# Recognition of ribosome-binding factor A by a nanobody

The target, ribosome-binding factor A from Myxococcota: MREERDGGHRHLRLQELVLEELQSLLRDDITDPALVDVEIGAVVLSPDYRHARVHFSLRTPLALGHAAGNPATEAALRGSAERALTRATPFLRARLAEAIDMKRVPELRFVFDGVASSG

The starting nanobody: QVQLVESGGGLVQAGGSLRLSCAASGNLADFSIVGWYRQTPGSQRELVATIVIPLGDAAGNTNYVDSVKGRFTISGDNAKNTVYLQMSSLKPEDTAVYYCNLIQRYYRDRDAEDYWGQGTQVTVSS

The predicted pose of the binder on its target:
């Protein structure tokens, strides 16, 4: 495969800044209980900076162990988180615009990476 | 502490319907996962349906095990702190004790609390 040659340092720096800001916002500024277990793991910006894939996972409390691994429970948790992220998107994009010097705030697309157990 | 009380079980003919209720009381938290489970003698409890309930929002998310999809519906009523299982097209193999489970935690608290009701018998005759 040919090597990617788009603006590497700027592109990677912006991805890191967006990732860090989204992680901070979910930790400190979002009050939606459906998002308390959402962890942002990666952000991938499109080459034209118009779209961001925001990878997230759900952290499961230990007491969910009897329900862990059940496809129905995981689907319900995923759906709740996806709706909550959709509701939060205008707030998240406004805060990215304030925090990061970028020409245009990307559209956010959330990508579910699964449910992770603690420890 | 939280108490869960199931009701609505009973004897019904195959093809019939029942609505189970799980009423929650006590120190209810911001985020909860409610599941209906069922158990036959000699088996472990198995999940039937689940609902995730955000605080103050009637919108939840639901899912079902394959054996009940299209026949059972889980729903919630925030005003009554109650979760329902509407069971339709009942089959003899749905005969079991049905239990309500609530998993909750307070906002930003990482510890979860796990509560069970005492169960309600559902018997489906041929």
């Amino acid at each position: 495969m040919r090597e990617e040659r788009d603006g590497g340092h700027r592109h990677l720096r912006l991805q890191e800044l967006v990732l860090e800001e989204l992680q901070s916002l979910l930790r400190d500024d979002i009050t939606d209980p459906a998002l308390v277990d959402v962890e942002i793991g990666a952000v991938v910006l499109s080459p034209d900076y118009r779209h961001a894939r925001v990878h997230f996972s759900l952290r499961t409390p230990l007491a969910l162990g009897h329900a862990a691994g059940n496809p129905a429970t995981e689907a319900a948790l995923r759906g709740s988180a996806e709706r909550a992220l959709t509701r939060a998107t205008p707030f998240l994009r406004a805060r990215l615009a304030e925090a990061i010097d970028m020409k245009r705030v990307p559209e956010l697309r959330f990508v579910f990476d699964g449910v992770a157990s603690s420890g | 502490q939280v108490q869960l009380v199931e009701s609505g079980g009973g004897l019904v003919q195959a093809g019939g319907s029942l609505r189970l209720s799980c009423a929650a009381s006590g120190n209810l938290a911001d985020f909860s996962i409610v599941g209906w489970y069922r158990q036959t003698p000699g088996s472990q409890r198995e999940l039937v349906a689940t609902i995730v309930i955000p605080l103050g929002d009637a919108a939840g998310n639901t899912n079902y095990v394959d054996s009940v999809k299209g026949r059972f519906t889980i729903s919630g009523d925030n005003a009554k702190n109650t979760v329902y299982l509407q069971m339709s097209s009942l089959k003899p193999e749905d005969t079991a004790v049905y239990y309500c489970n609530l998993i909750q935690r307070y906002y930003r608290d990482r510890d979860a609390e796990d509560y069970w009701g005492q169960g309600t018998q559902v018997t489906v005759s041929s």

The site is largely helical. On the target, Pro33, Ala34, Leu64, Ala76 and Leu77 offer nonpolar surface, alongside charged residues such as Asp37 and Arg83. Numbering runs sequentially along each chain, without an antibody scheme, and every mutation is in the nanobody. All structures and binding effects described here come from computation, not from experiment.

## The CDR3 loop

The first mutant combines Ile103Leu, Tyr107Lys and Arg108Thr. Ile103 rests on target Leu64, Tyr107 has no steady partner, and Arg108 hydrogen-bonds to the backbone of target Arg27 and Ile30. Predicted binding is much weaker than for the starting design, and the complex cannot be modelled reliably. Threonine is probably too short to reach that backbone, though any of the mutations could contribute.

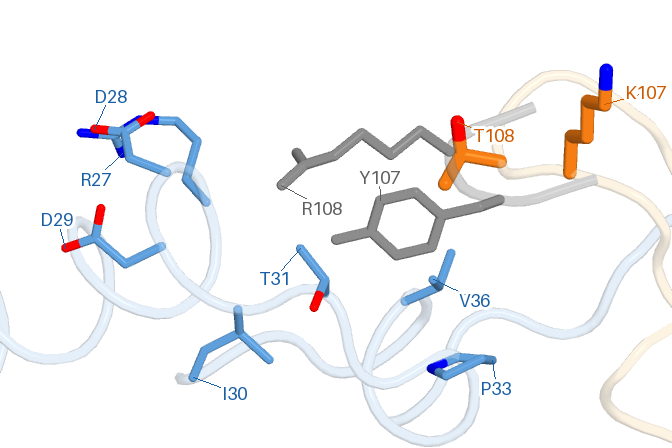
Arg108Thr and Tyr107Lys near target Arg27, Ile30 and Val36, with old side chains gray, new ones orange and target residues blue. Throughout, dashed lines are the polar contacts of just the one model drawn; the description keeps to bonds found in a majority of the models.

Arg105Lys comes next, with Tyr107Pro. Arg105 lies against target Val36 and Pro61 and forms a salt bridge with target Asp37. Predicted affinity is far lower, with no dependable binding geometry. Lysine keeps the charge but lacks arginine's broad hydrogen-bonding group, and proline may distort the loop.

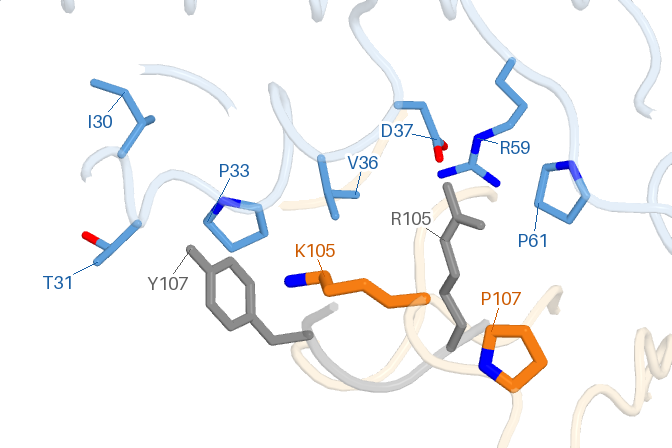
Arg105Lys and Tyr107Pro, laid onto the earlier pose, near target Val36, Asp37 and Pro61.

## CDR2 and the flanking loops

Leu55Val and Gly56Asn alter CDR2 residues that have no steady target contact. The mutant is predicted to bind much more tightly and becomes the best design so far. Asn56 hydrogen-bonds to target Asp32 and lies against target Pro33, which Val55 grazes. Nearby, binder Pro54 meets target Ala34 and binder Asp57 gains a salt bridge to target Arg87, although binder Asn61 and Arg108 each give up a hydrogen bond. The gain plausibly comes from the whole loop settling against the target.

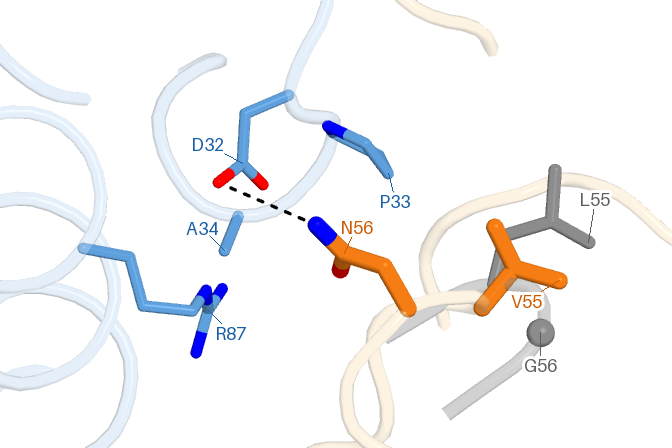
Gly56Asn and Leu55Val, with the old binder laid onto the new pose, beside target Asp32, Pro33 and Arg87.

Asn101Lys and Tyr107Ser replace residues that only brush target His66 and Val36, respectively. The pair is predicted to be strongly deleterious, leaving the nanobody's placement uncertain. Such light contacts do not explain the loss.

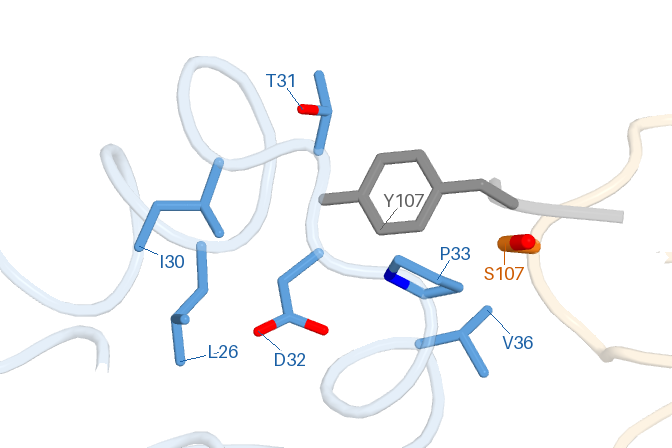
Tyr107Ser, laid onto the earlier pose, near target Pro33 and Val36.

Asp57Leu is tested with Asp114Glu. Asp57 forms salt bridges with target Arg83 and Arg87, whereas Asp114 just reaches target His66. Predicted binding is far weaker, and no trustworthy complex emerges. Leucine cannot pair with the arginines, which is the likelier cause.

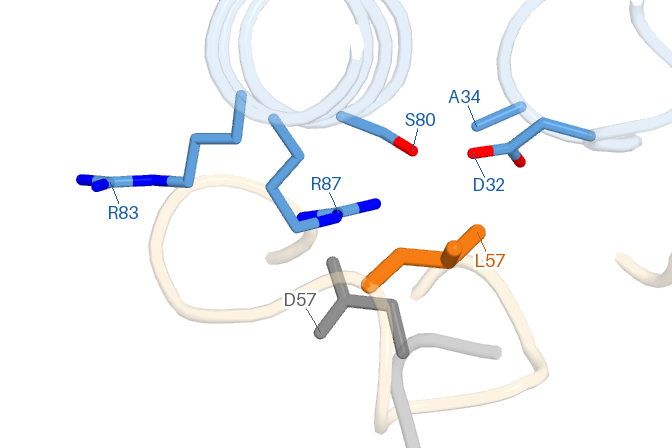
Asp57Leu near target Arg83 and Arg87.

Asp30Phe, Phe31Ile and Asn56Gln all change residues that touch target Pro33. Phe31 also covers target Ala34 and Val36, and Asn56 bonds to target Asp32. Predicted affinity is much lower, and the binding mode is unresolved. Losing the aromatic ring or lengthening the amide could each spoil the fit.

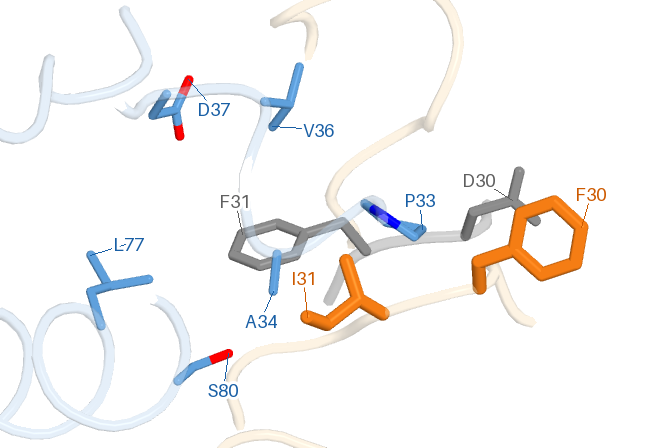
Phe31Ile and Asp30Phe near target Pro33, Ala34 and Val36.

Asp57Glu lengthens the acid facing the target's arginines, while Ile103Thr alters the residue on target Leu64. This mutant is predicted to bind far more weakly, without a credible pose. Charge alone may not suffice at position 57, but the smaller, more polar threonine could equally be responsible.

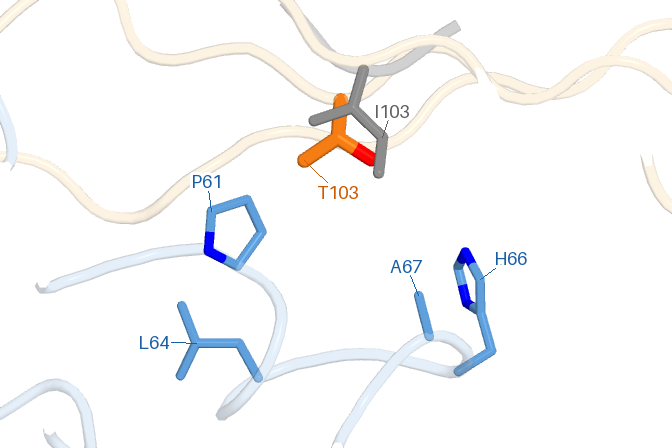
Ile103Thr near target Pro61 and Leu64.

Phe31Val, Ile33Arg and Tyr106Lys follow. Phe31 covers target Pro33, Ala34 and Val36, Ile33 meets target Leu77, and Tyr106 has no lasting contact. The set is predicted to be highly deleterious, and no reliable arrangement is found. Shrinking one hydrophobic side chain and charging another probably disrupts the nonpolar center of the interface.

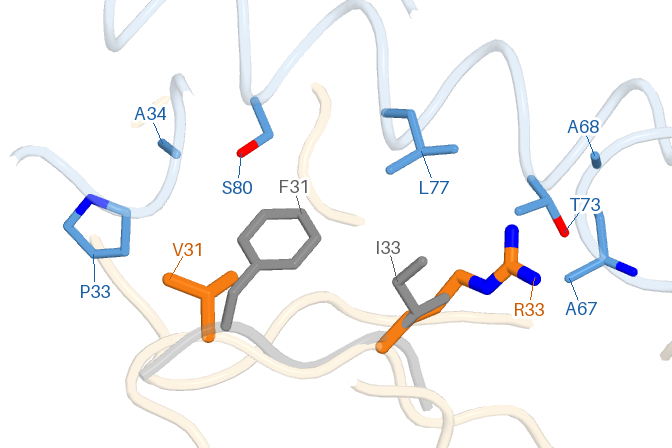
Phe31Val and Ile33Arg, laid onto the earlier pose, near target Pro33, Ala34 and Leu77.

Thr50Tyr, Ala112Leu and Asp114Leu each add bulk. Thr50 touches target Ala72, Ala112 sits against target Pro61 and Leu64, and Asp114 skims target His66. Predicted binding is much weaker, with the docking left in doubt. Crowding at position 50 or 112 is a reasonable guess.

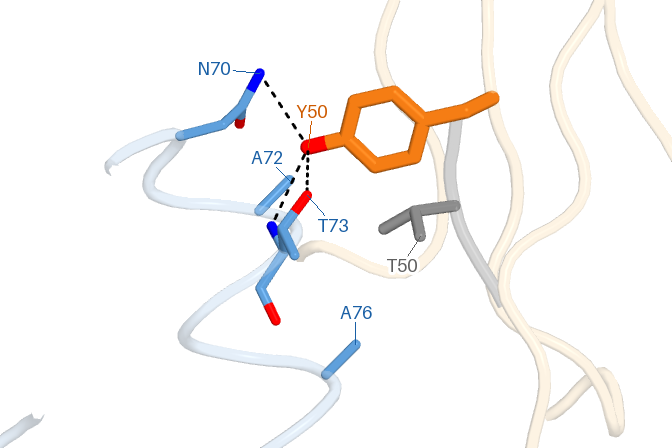
Thr50Tyr near target Ala72, Thr73 and Ala76.

## Around target Pro33 and His66

Pro54Glu is paired with Tyr107Pro. Pro54 rests on target Ala34, and Tyr107 grazes target Val36. Predicted affinity is lower. Glu54 forms a salt bridge with target Arg87 but also comes close to target Asp32, while binder Asp30 and Asn56 lose their hold on target Pro33. Pro107 touches the target only lightly. Repulsion between the acids may outweigh the new bridge.

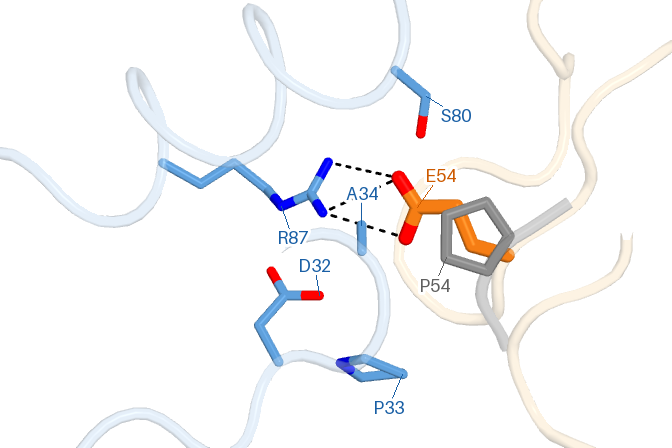
Pro54Glu near target Asp32 and Arg87.

Tyr107Gly and Arg108Gly remove side chains that both brush target Val36, with Arg108 also reaching target Arg27. The mutant is predicted to bind much more weakly and has no well-defined pose. The lost contacts are light, so adjacent glycines may instead leave CDR3 too flexible.

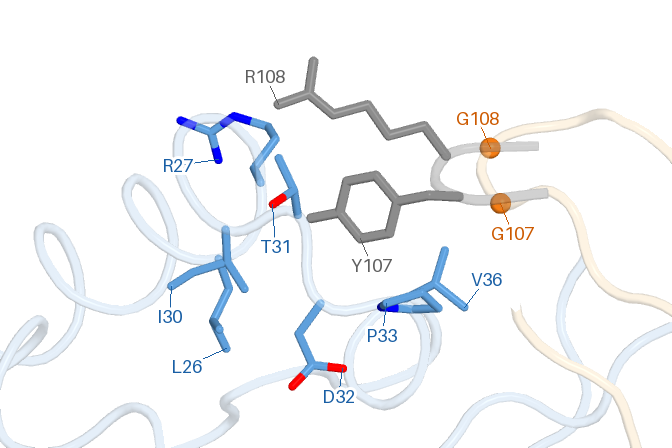
Arg108Gly and Tyr107Gly near target Arg27 and Val36.

Ala29Gly changes a residue with no steady partner, and Asp114Asn neutralizes one at the edge of target His66. The combination is predicted to be beneficial and is carried forward. Neither position gains a contact, and binder Thr50 and Asn56 lose some packing, so the contacts leave this improvement unexplained.

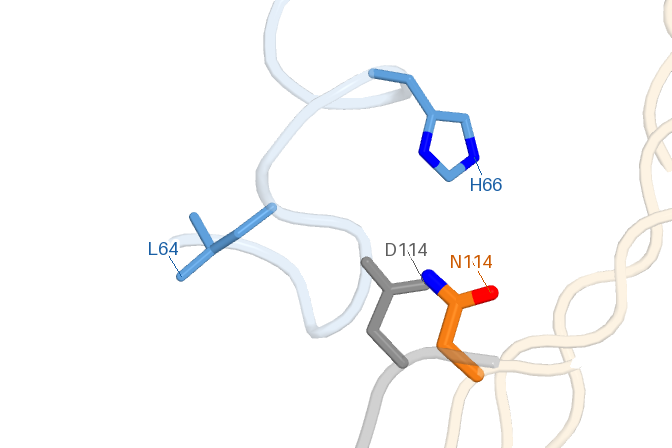
Asp114Asn near target Leu64 and His66.

Ser32Leu, Pro54Ser and Tyr107Gly are then made together. Ser32 has no steady contact, Pro54 lies on target Ala34, and Tyr107 skims target Pro33 and Val36. Predicted affinity is higher, making this the best design so far. The new residues touch little, but binder Thr50 now meets target Thr73 and Ala76 and binder Val55 settles on target Pro33, while binder Trp116 leaves target His66. The benefit is probably indirect, through loop adjustment. Tyr107 appears dispensable here, suggesting that the earlier double-glycine loss depended on also removing Arg108.

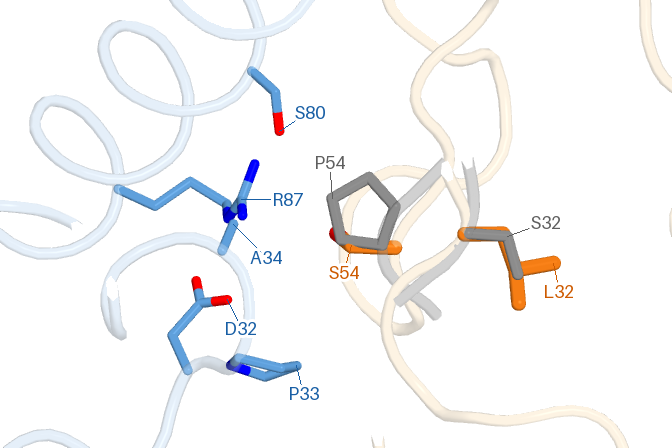
Pro54Ser and Ser32Leu near target Asp32, Ala34 and Arg87.

## The charged patches

Asn56Ser and Asp57Lys alter the polar stretch of CDR2. Asn56 bonds to target Asp32 and, through a backbone hydrogen bond, to target Arg87; Asp57 pairs with target Arg83 and Arg87. Predicted binding is far weaker. Ser56 bonds only to Arg87, Lys57 finds no stable partner, and binder Gly60 loses its backbone bond to Arg83. A positive charge presumably suits these arginines poorly.

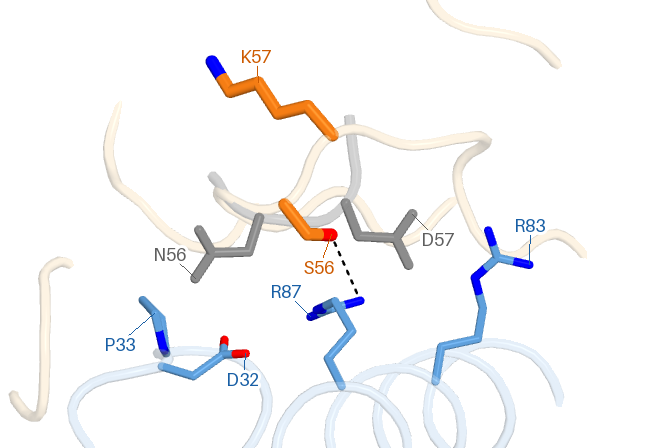
Asn56Ser and Asp57Lys near target Asp32, Arg83 and Arg87.

Ser54His and Ile103Trp introduce rings. Ser54 lightly touches target Asp32, Ala34 and Arg87, and Ile103 rests on target Ala63 and Leu64. The pair is predicted to be deleterious. His54 lies against target Ala34 and bonds to target Ser80, and Trp103 extends to target Pro61, but binder Asn114 loses a hydrogen bond to the backbone of target Ala63. The added contacts may come at the cost of strain.

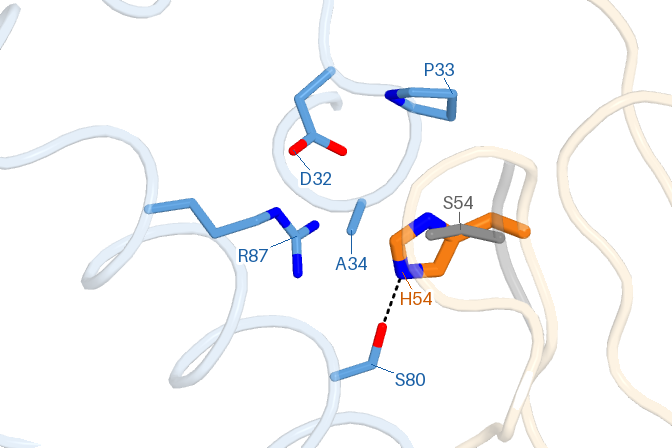
Ser54His near target Ala34 and Ser80.

Ile103Leu, Arg105Gly and Arg108Tyr rework CDR3. Ile103 sits on target Ala63 and Leu64. Arg105 engages target Asp37, Val36 and the Pro33 backbone, while Arg108 bonds to the backbone of target Arg27 and Ile30. The mutant is predicted to bind more weakly. Leu103 keeps the same partners, but Gly105 and Tyr108 have none that persist, pointing to the lost arginines as the likely cause.

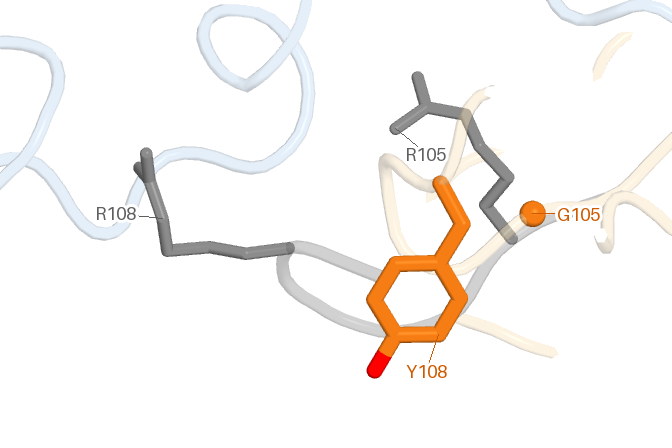
Arg108Tyr and Arg105Gly, with the old binder laid onto the new pose and no target residue close enough to be drawn.

## The helix bearing target Thr73

Thr50Leu accompanies Asp109Ser. Thr50 hydrogen-bonds to target Thr73 and lies against both it and target Ala76, while Asp109 has no steady contact. Predicted binding is stronger, and both mutations are kept. Leu50 rests on target Thr73, and Ser109 grazes target Val36. Binder Ile33 and Ile103 now reach target Pro61, and binder Tyr37 meets target Ala67, though binder Phe31 leaves target Leu77. Better nonpolar packing may more than repay the lost hydrogen bonding.

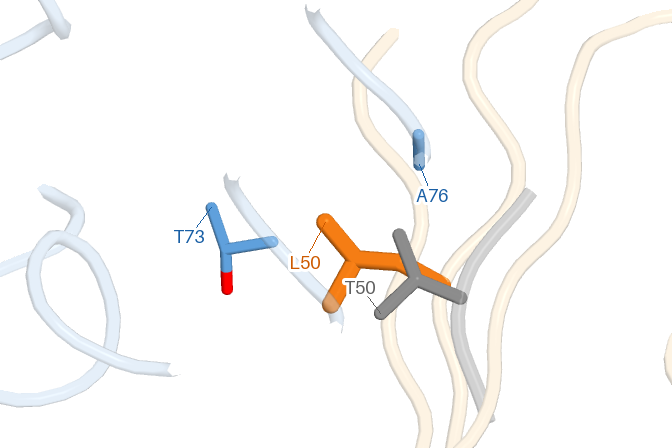
Thr50Leu beside target Thr73 and Ala76.

Leu50Tyr and Ser109His enlarge those same residues, which touch target Thr73 and Val36, respectively. Predicted affinity is much lower. Tyr50 lies on target Ala76 and bonds to its backbone, His109 has no steady partner, and the recently gained contacts with target Pro61 and Ala67 disappear. As in the earlier Thr50Tyr mutant, the ring may be too large for this spot.

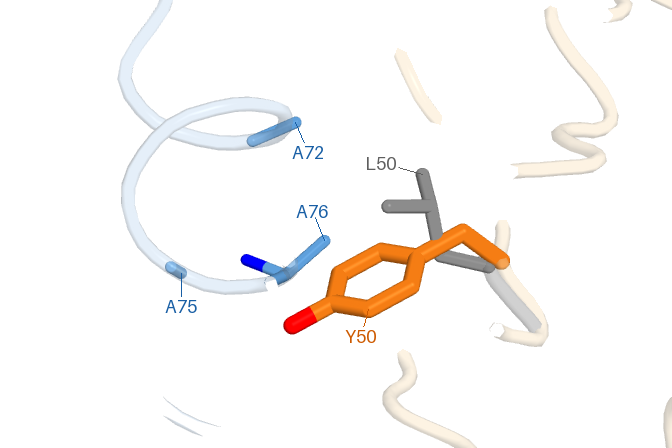
Leu50Tyr, with the old binder laid onto the new pose, near target Ala72, Ala75 and Ala76.

## The complete interface

The best design overall carries Ala29Gly, Ser32Leu, Thr50Leu, Pro54Ser, Leu55Val, Gly56Asn, Tyr107Gly, Asp109Ser and Asp114Asn. It has a confidently modelled interface and is predicted to bind far more tightly than the starting nanobody.

Its sequence: QVQLVESGGGLVQAGGSLRLSCAASGNLGDFLIVGWYRQTPGSQRELVALIVISVNDAAGNTNYVDSVKGRFTISGDNAKNTVYLQMSSLKPEDTAVYYCNLIQRYGRSRDAENYWGQGTQVTVSS

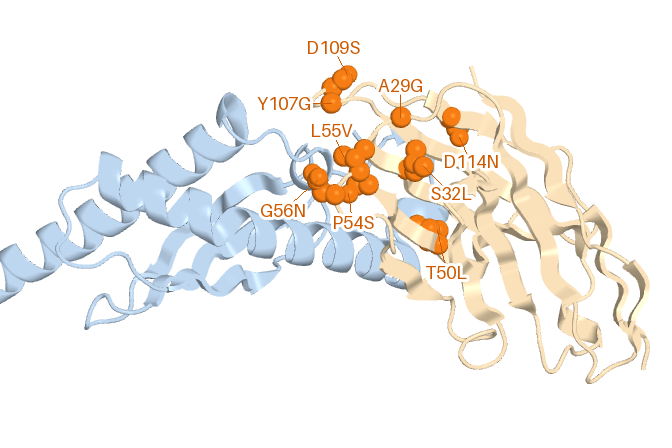
The final complex, with the target pale blue, the nanobody pale orange and side chains that differ from the start shown as orange spheres.

Because the mutations came in groups, individual preferences remain inferences. The predictions favor a hydrophobic center: binder Phe31 on target Pro33 and Ala34, binder Ile33 and Ile103 around target Pro61 and Leu64, and binder Leu50 and Val52 along the target helix spanning Thr73 to Ser80.

Around this center they favor matched polar groups: binder Asn56 for target Asp32, binder Asp57 for the target's Arg83 and Arg87 patch, binder Arg105 for target Asp37, and binder Arg108 for the target backbone near Arg27. Small side chains are accommodated at binder positions 54, 107 and 109.

The predictions argue against tyrosine at binder position 50, glutamate or histidine at 54, smaller residues at 31, and replacing Asp57 or the arginines at 105 and 108, even where the substitute keeps the charge.